Engineer: The target is a Nocardia 1-acyl-sn-glycerol-3-phosphate acyltransferase: MKPPEVTLENYDAVYDYYRDHRQNLVKAKAAYWLLGRRFQPRVGFATGARKGLRDFISAGRPLLISINHLSEQDPYTVSAAARRSPLRPVIGHTRVLAKHEVFANPKMRNTLDMMGGLPVFRSKDHESNSVNAASERLIDTCAVVMARGDSIALFPEGTCNVVDHTRVLDLGGGIGHIVNRARELGADPVLVSLGLSYGPRPDPAAELSKADVHSASFYFGMPVAELPSQPADIMRVVRDELQAALDGAVAGY

The starting minibinder has 67 residues: MDELRLLTEVLRGNIPVPDDVDPTLAAIIAALSALPPADREAFLRFGPGMSREEDLAEFERDEREDE

Co-folded model of the target and the binder:
Amino acid sequence: MKPPEVTLENYDAVYDYYRDHRQNLVKAKAAYWLLGRRFQPRVGFATGARKGLRDFISAGRPLLISINHLSEQDPYTVSAAARRSPLRPVIGHTRVLAKHEVFANPKMRNTLDMMGGLPVFRSKDHESNSVNAASERLIDTCAVVMARGDSIALFPEGTCNVVDHTRVLDLGGGIGHIVNRARELGADPVLVSLGLSYGPRPDPAAELSKADVHSASFYFGMPVAELPSQPADIMRVVRDELQAALDGAVAGY
Amino acid sequence: MDELRLLTEVLRGNIPVPDDVDPTLAAIIAALSALPPADREAFLRFGPGMSREEDLAEFERDEREDE
């Protein structure tokens, strides 16, 4: 199947394509191996989280991986952390939500397809009615791939935090809707909260130095296998768990 | 796993990089080929795990060696 142009007008074809797209495991696993060696992030775990994560992955539970966002480099350092954690088996089986604009660059699209990118169309960039329809297809696509055994990763803040690197920004409601749609299809997602810190940042808006990117601290919170039924309640859990994971990443720096 | 065999054989020096390999795989080959010999050997010996069991075993071994 030829990859479609990633535009809002084309959203049905886009999500049909990505719903059925399979990552190349050799490329993904080799690239993540290289990233793990290059960045060598510290990876910490809440008590019981390492075993819990391993057990849920072994049981075949799809993961919903929630990560705070500090830099455009985060996808690469997160990949390195995944390689250095019990997430290794889901490398090449995890879809990563990414803003649709990055799919327009052919080199970046090749990288996104290797990493399992799923495009997101945001309301600030497009007509409200068209964005709502595309968002429903995104939620359905996430749910379908989770029901097939893939995991989902995203930065629920929706932007890089340039305000206070130790405090999670306001979150959108997407995770709550994805969880509920996945449940309708028989999936039973596990929330995995992954905190990220690059250490003290006197100017949170400044670009990370090379030394900062190579000194990342990650922290896995205890996986949450029993999420509430209402999307708003789910999002309260997501916010609290992500802040706790971020606190752990800051402390482990 | 035709691409894994290709990658392995190229890194061992048994075949050249094919002209028609996609740009992402070409970049991965280039990055692996630029590693010091000990690191290339580490990749070839352990390789990317293709199963859940292989991935977990590799992770646990690496943790012991980092101690």
């Amino acid at each position: 199947m030829k990859p479609p142009e990633v535009t809002l007008e084309n959203y049905d074809a886009v999500y049909d394509y990505y719903r059925d797209h399979r990552q190349n495991l050799v490329k993904a696993k080799a690239a993540y191996w290289l990233l793990g060696r290059r960045f060598q992030p510290r990876v910490g775990f809440a008590t019981g989280a390492r075993k819990g994560l391993r057990d849920f992955i072994s049981a075949g539970r799809p993961l919903l991986i929630s990560i705070n966002h500090l830099s455009e480099q985060d996808p690469y350092t997160v990949s390195a952390a995944a390689r250095r954690s019990p997430l290794r088996p889901v490398i090449g089986h995890t879809r990563v939500l990414a803003k649709h604009e990055v799919f327009a660059n052919p080199k970046m699209r090749n990288t996104l397809d290797m990493m399992g990118g799923l495009p997101v169309f945001r309301s600030k960039d497009h007509e409200s009615n068209s964005v709502n329809a595309a968002s429903e297809r995104l939620i359905d696509t996430c749910a379908v791939v989770m029901a097939r055994g893939d995991s989902i990763a995203l930065f629920p803040e929706g932007t890089c935090n340039v305000v206070d690197h130790t405090r999670v920004l306001d979150l959108g409601g997407g995770i709550g809707h994805i969880v509920n749609r996945a449940r309708e299809l028989g999936a039973d997602p596990v929330l995995v909260s992954l905190g990220l810190s690059y250490g003290p940042r006197p100017d949170p808006a400044a670009e990370l130095s090379k030394a900062d990117v190579h000194s990342a601290s990650f922290y896995f919170g205890m996986p949450v296998a029993e999420l509430p039924s209402q999307p708003a309640d789910i999002m309260r859990v997501v916010r609290d768990e992500l802040q706790a994971a971020l606190d752990g990443a800051v402390a482990g720096y | 796993m035709d691409e894994l065999r290709l990658l392995t054989e190229v890194l061992r020096g048994n075949i050249p990089v094919p002209d028609d390999v996609d740009p992402t795989l070409a970049a991965i080959i280039a990055a692996l080929s630029a590693l010091p010999p000990a690191d290339r050997e580490a990749f070839l010996r352990f390789g990317p795990g293709m199963s859940r069991e292989e991935d977990l075993a590799e992770f646990e071994r690496d943790e012991r060696e980092d101690e």

Where does it sit?

Analyst: The binder's first three helices meet the target helix carrying Val26, Lys27, Lys29, Trp33 and Arg37. Its fourth lies along a basic patch around target Arg50, Arg54 and Arg83 through Pro89. All structures and outcomes here are computed, with no experimental measurement behind them.

Engineer: Each round edits the best design so far, the parent. First is E63W, in helix 4, where Glu63 forms a salt bridge with target Arg50. Keep, cut, or indifferent?

Analyst: Keep; predicted binding improves. Trp63 lies against target Arg50 and Phe45, while binder Glu60 picks up a bridge to Arg50. The broad ring probably covers more surface, with charge pairing preserved nearby.

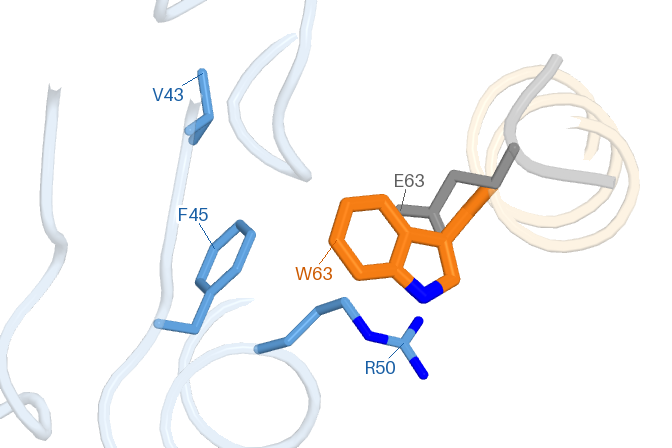
E63W beside target Phe45 and Arg50, with the old side chain gray, the new one orange and target residues blue. Only one of the repeated predictions is pictured each time, with dashes for its possible hydrogen bonds; some don't hold up in repeat predictions, and the text doesn't count them.

Engineer: Next are L4F and F43L. Leu4 in helix 1 grazes target Val26; Phe43 in helix 3 rests on target Ala30 and Trp33. Which is predicted to bind more tightly, variant or parent?

Analyst: The parent, by far. The variant has no reliable placement. Losing the aromatic contact with Trp33 may matter, but neither edit is isolated.

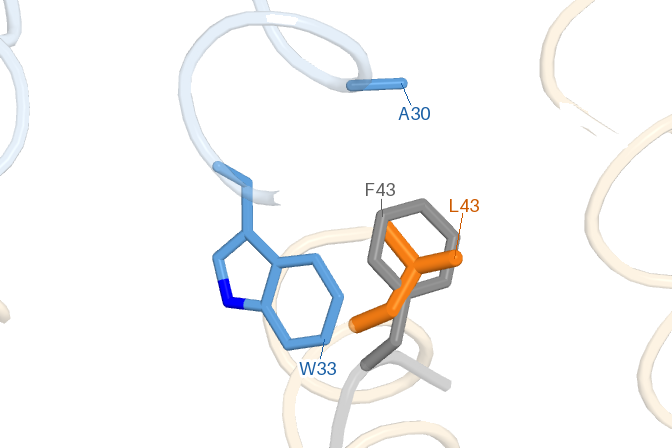
F43L beside target Ala30 and Trp33.

Engineer: P48A replaces a helix 3 proline touching target Lys29. True or false: it would outperform the parent.

Analyst: False; it is predicted to underperform badly, and its position on the target becomes uncertain. Alanine may be too small here.

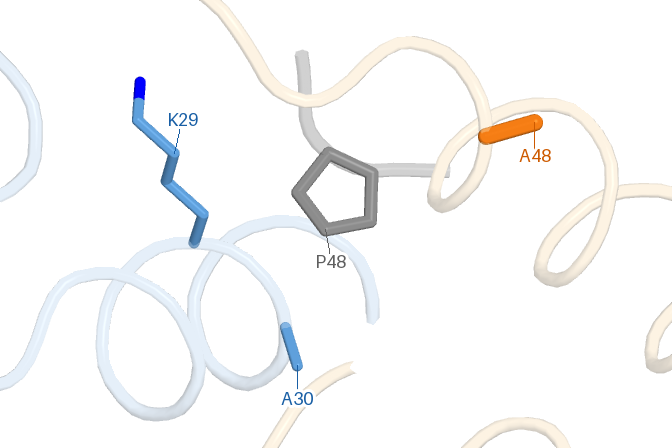
P48A, overlaid on the parent's pose, near target Lys29 and Ala30.

Engineer: Suppose L4K and P48L were present, replacing the leucine near target Val26 and the proline on target Lys29. Would this be a poorer binder?

Analyst: No, a better one in the prediction, so both carry forward. Lys4 only brushes Val26, but Leu48 packs against it. In the following loop, binder Gly49 gains a backbone hydrogen bond to Lys29, and binder Met50 meets target Leu25 and Val26. Leucine may supply bulk that alanine lacks, though the credit cannot be divided.

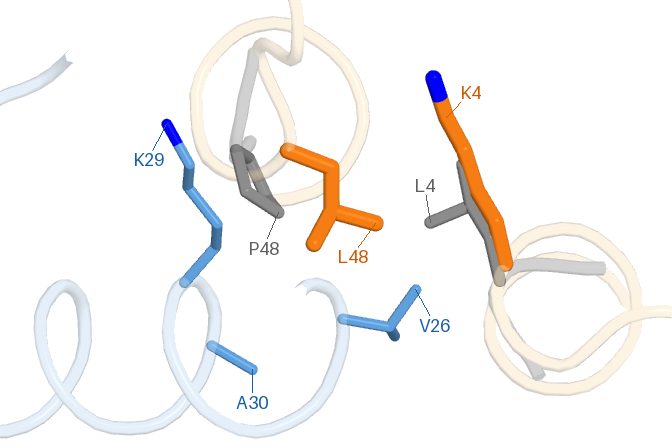
P48L and L4K with target Val26, Lys29 and Ala30.

Engineer: Now T24D with G47L. Thr24 in helix 2 touches target Lys27; Gly47 in helix 3 skims target Lys29, Trp33 and Arg83. Is the pair an improvement or a liability?

Analyst: A large predicted liability. Asp24 still touches Lys27 and Leu47 hardly reaches target Val26, while binder Leu48 loses Val26 and Gly49 loses its hydrogen bond. The end of helix 3 seems disturbed.

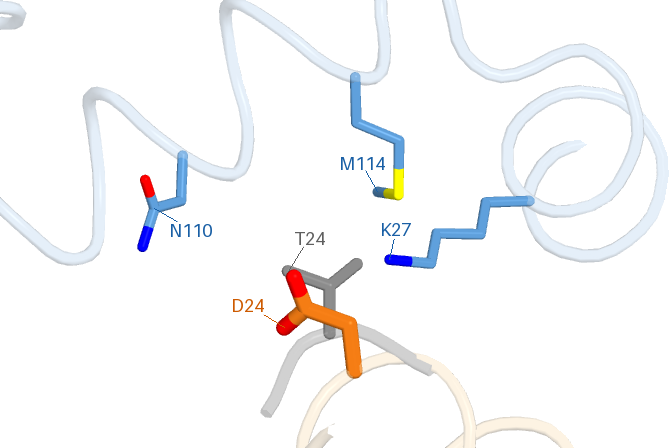
T24D with target Lys27, Asn110 and Met114.

Engineer: And G47L alone, at that same lightly touching glycine: a help, a hindrance, or neither?

Analyst: A severe hindrance to modelled binding, even without T24D. Leu47 settles on target Val26, but binder Leu48 and Met50 both lose it. In this parent, the leucine apparently competes with its neighbours.

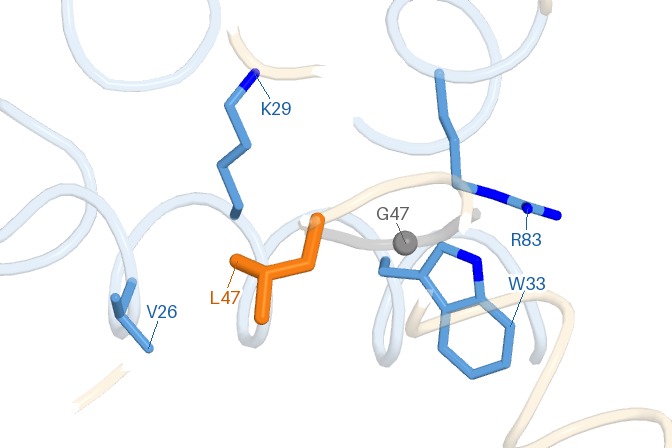
G47L with target Val26, Lys29, Trp33 and Arg83.

Engineer: Give me a call on L32A with L35D. Leu32 in helix 2 covers target Trp33 and Leu34; Leu35 in the next loop covers target Trp33 and Arg37.

Analyst: Cut; predicted binding worsens sharply. Asp35 gains a salt bridge and backbone hydrogen bond to Arg37, but Ala32 only grazes Leu34, and neither covers Trp33. The polar gains probably cannot repay the lost hydrophobic packing.

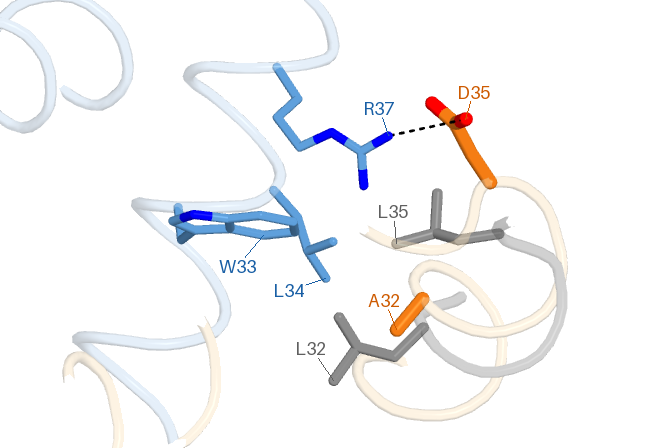
L35D and L32A with target Trp33, Leu34 and Arg37.

Engineer: G49I and D55A change two partners of target Lys29: Gly49 bonds through its backbone, and Asp55 in helix 4 forms a salt bridge while touching target Arg88 and Pro89. Which looks tighter in the models, variant or parent?

Analyst: The variant, which becomes the parent. Ile49 brushes Lys29 and Ala55 retains Pro89. Binder Leu48, Met50 and Leu56 gain target Ala30, Lys29 and Ile57, respectively. That packing may outweigh the lost polar bonds, though neither edit earns separate credit.

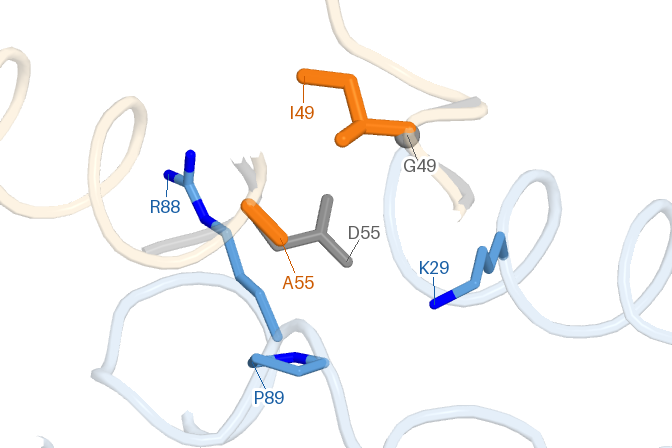
D55A and G49I with target Lys29, Arg88 and Pro89.

Engineer: F59Q removes a helix 4 ring nestled among target Arg50, Arg84, Ser85, Pro86 and Arg88. True or false: it would beat the parent.

Analyst: False; computed binding is far worse. Gln59 touches target Arg54, Pro86 and Pro89 and hydrogen-bonds to the Pro86 backbone, while binder Arg52 loses some packing. A flexible amide probably fills this hollow less well than a flat ring.

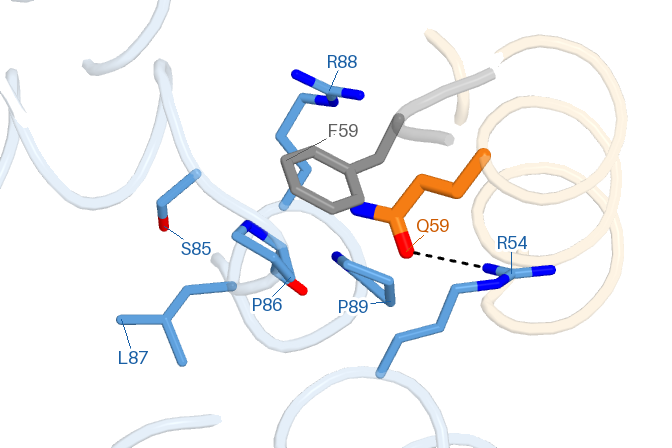
F59Q, with the parent overlaid on the new pose, near target Arg54, Pro86 and Pro89.

Engineer: Suppose L48I and R52L were present. Leu48 touches target Val26 and Ala30. Arg52 in helix 4 touches target Ile57, Ser58 and Pro89, hydrogen-bonding to the Ser58 backbone. Would binding be poorer?

Analyst: Yes, it is predicted to be much poorer, with no dependable bound arrangement. Leucine cannot make arginine's side-chain hydrogen bond, and branched isoleucine may fit the helix poorly. Either could be responsible.

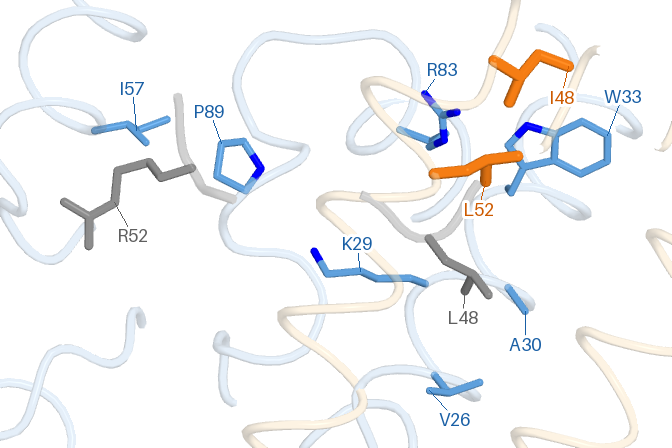
R52L and L48I, overlaid on the parent's pose, near target Val26, Ala30, Ile57 and Pro89.

Engineer: In helix 1, Glu3 hydrogen-bonds to target Asn24 and touches target Val26. Does E3V improve binding, or is it a liability?

Analyst: Neither; it is predicted to be neutral, so Glu3 stays. Val3 keeps the Val26 contact and binder Lys4 joins it, suggesting that the hydrogen bond is replaceable.

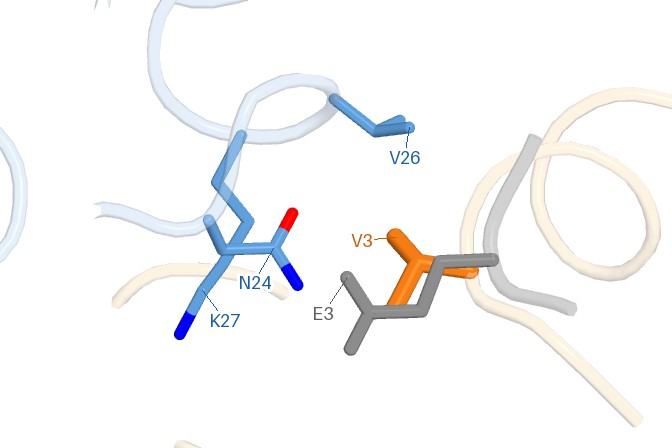
E3V with target Asn24, Val26 and Lys27.

Engineer: Your verdict on L25I with F59M? Binder Leu25 in helix 2 touches target Lys27, and Phe59 occupies its hollow between target Arg50 and Arg88.

Analyst: A predicted hindrance. Ile25 keeps Lys27, but Met59 shifts to target Arg54, Pro86 and Pro89, and binder Arg52 loses packing. The resemblance to glutamine suggests the missing ring matters, although L25I could contribute.

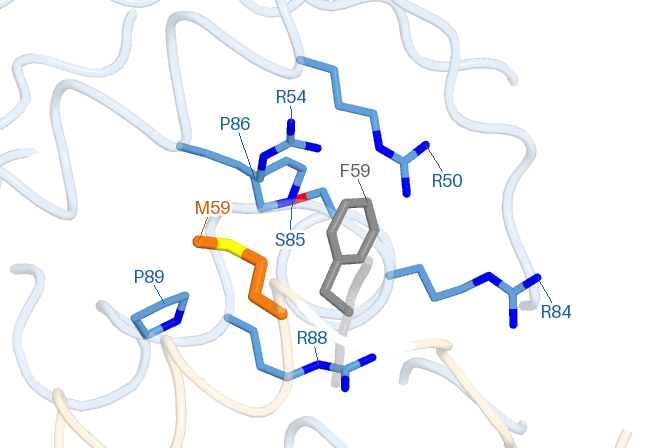
F59M with target Arg50, Arg54, Pro86, Arg88 and Pro89.

Engineer: E60L replaces the helix 4 glutamate bridging target Arg50 and Arg54. Keep, cut, or indifferent?

Analyst: Cut; expected binding falls steeply, and no trustworthy pose emerges. Leucine presumably leaves those arginines without a needed countercharge.

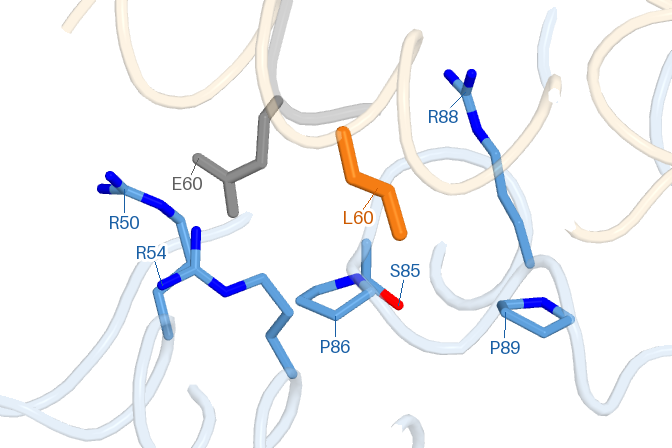
E60L, overlaid on the parent's pose, near target Arg50 and Arg54.

Engineer: Now G47L with M50T. Gly47 skims target Lys29, Ala30 and Trp33; loop residue Met50 covers target Leu25, Val26 and Lys29. Which is modelled to bind more tightly, variant or parent?

Analyst: The variant, and both edits stay. Leu47 packs against Val26 and Lys29, and its backbone bonds to Lys29, as does binder Phe46's. Thr50 makes no lasting contact, and binder Leu48 loses Val26 and Ala30. The smaller threonine may make room for Leu47, but this parent also carries G49I and D55A, absent from the earlier G47L rounds.

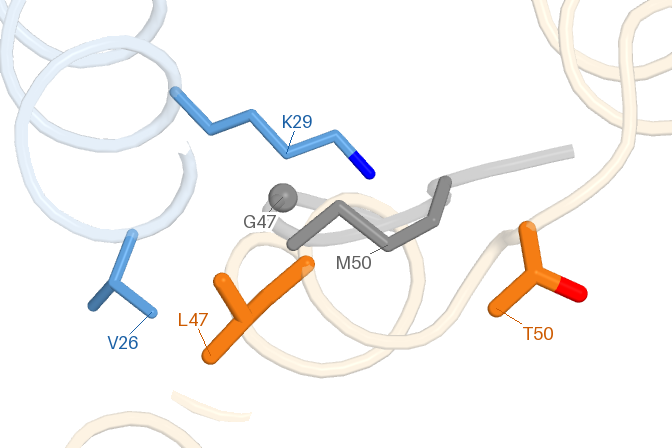
G47L and M50T, with the parent overlaid on the new pose, near target Val26 and Lys29.

Engineer: R52Q and D66T both sit in helix 4. Arg52 now bonds to the backbone of target Ile57 and touches target Pro89; Asp66 has no stable partner on the target. True or false: the pair would outperform the parent.

Analyst: False; predicted binding is much weaker. Gln52 scarcely reaches Ile57, Thr66 stays unengaged, and binder Leu56 and Glu60 lose some packing. Losing arginine's reach is the likelier cause, though it is not isolated.

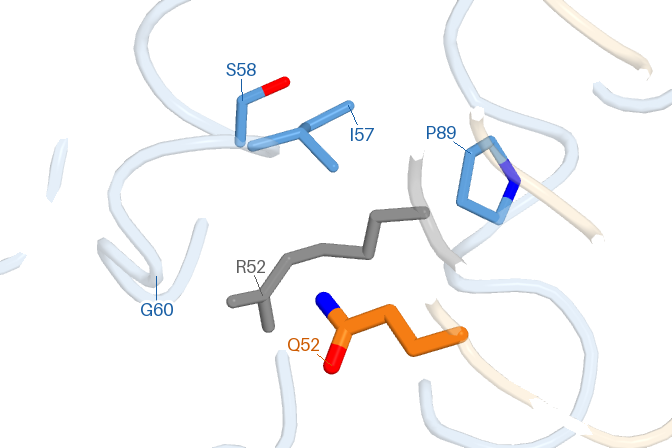
R52Q with target Ile57, Ser58 and Pro89.

Engineer: Which design comes out best overall?

Analyst: The one carrying L4K, G47L, P48L, G49I, M50T, D55A and E63W. Its interface is confidently modelled, and it is predicted to bind far better than the start: MDEKRLLTEVLRGNIPVPDDVDPTLAAIIAALSALPPADREAFLRFLLITSREEALAEFERDWREDE

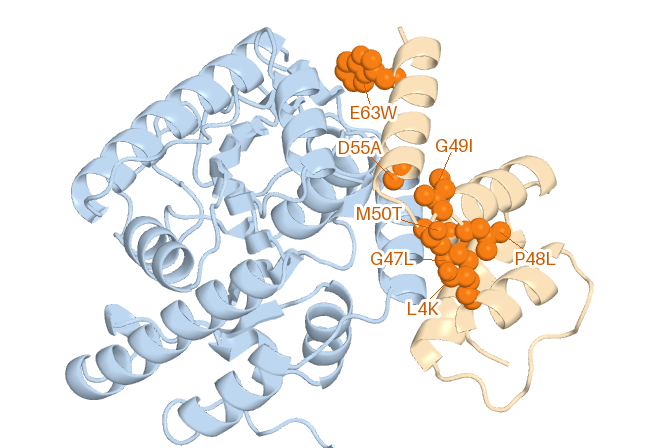
The whole final complex, with the target pale blue, the binder pale orange and side chains differing from the start as orange spheres.

Engineer: What does this target want from a binder?

Analyst: On helix 4, the predictions favor aromatic rings at 59 and 63 and an acid at 60 facing target Arg50 and Arg54. Paired edits also suggest a long hydrogen-bond donor at 52, and large hydrophobic side chains at 32, 35 and 43 around target Trp33.

Near target Val26 and Lys29, they favor hydrophobic packing and backbone hydrogen bonds from binder positions 46 to 50, chosen together: Leu47 fares well only in the design that also has Ile49, Thr50 and Ala55. They disfavor alanine at 48 and trading well-packed side chains for polar contacts. Salt bridges need judging individually, since those from binder positions 55 and 63 appear dispensable, while Glu60 appears worth keeping.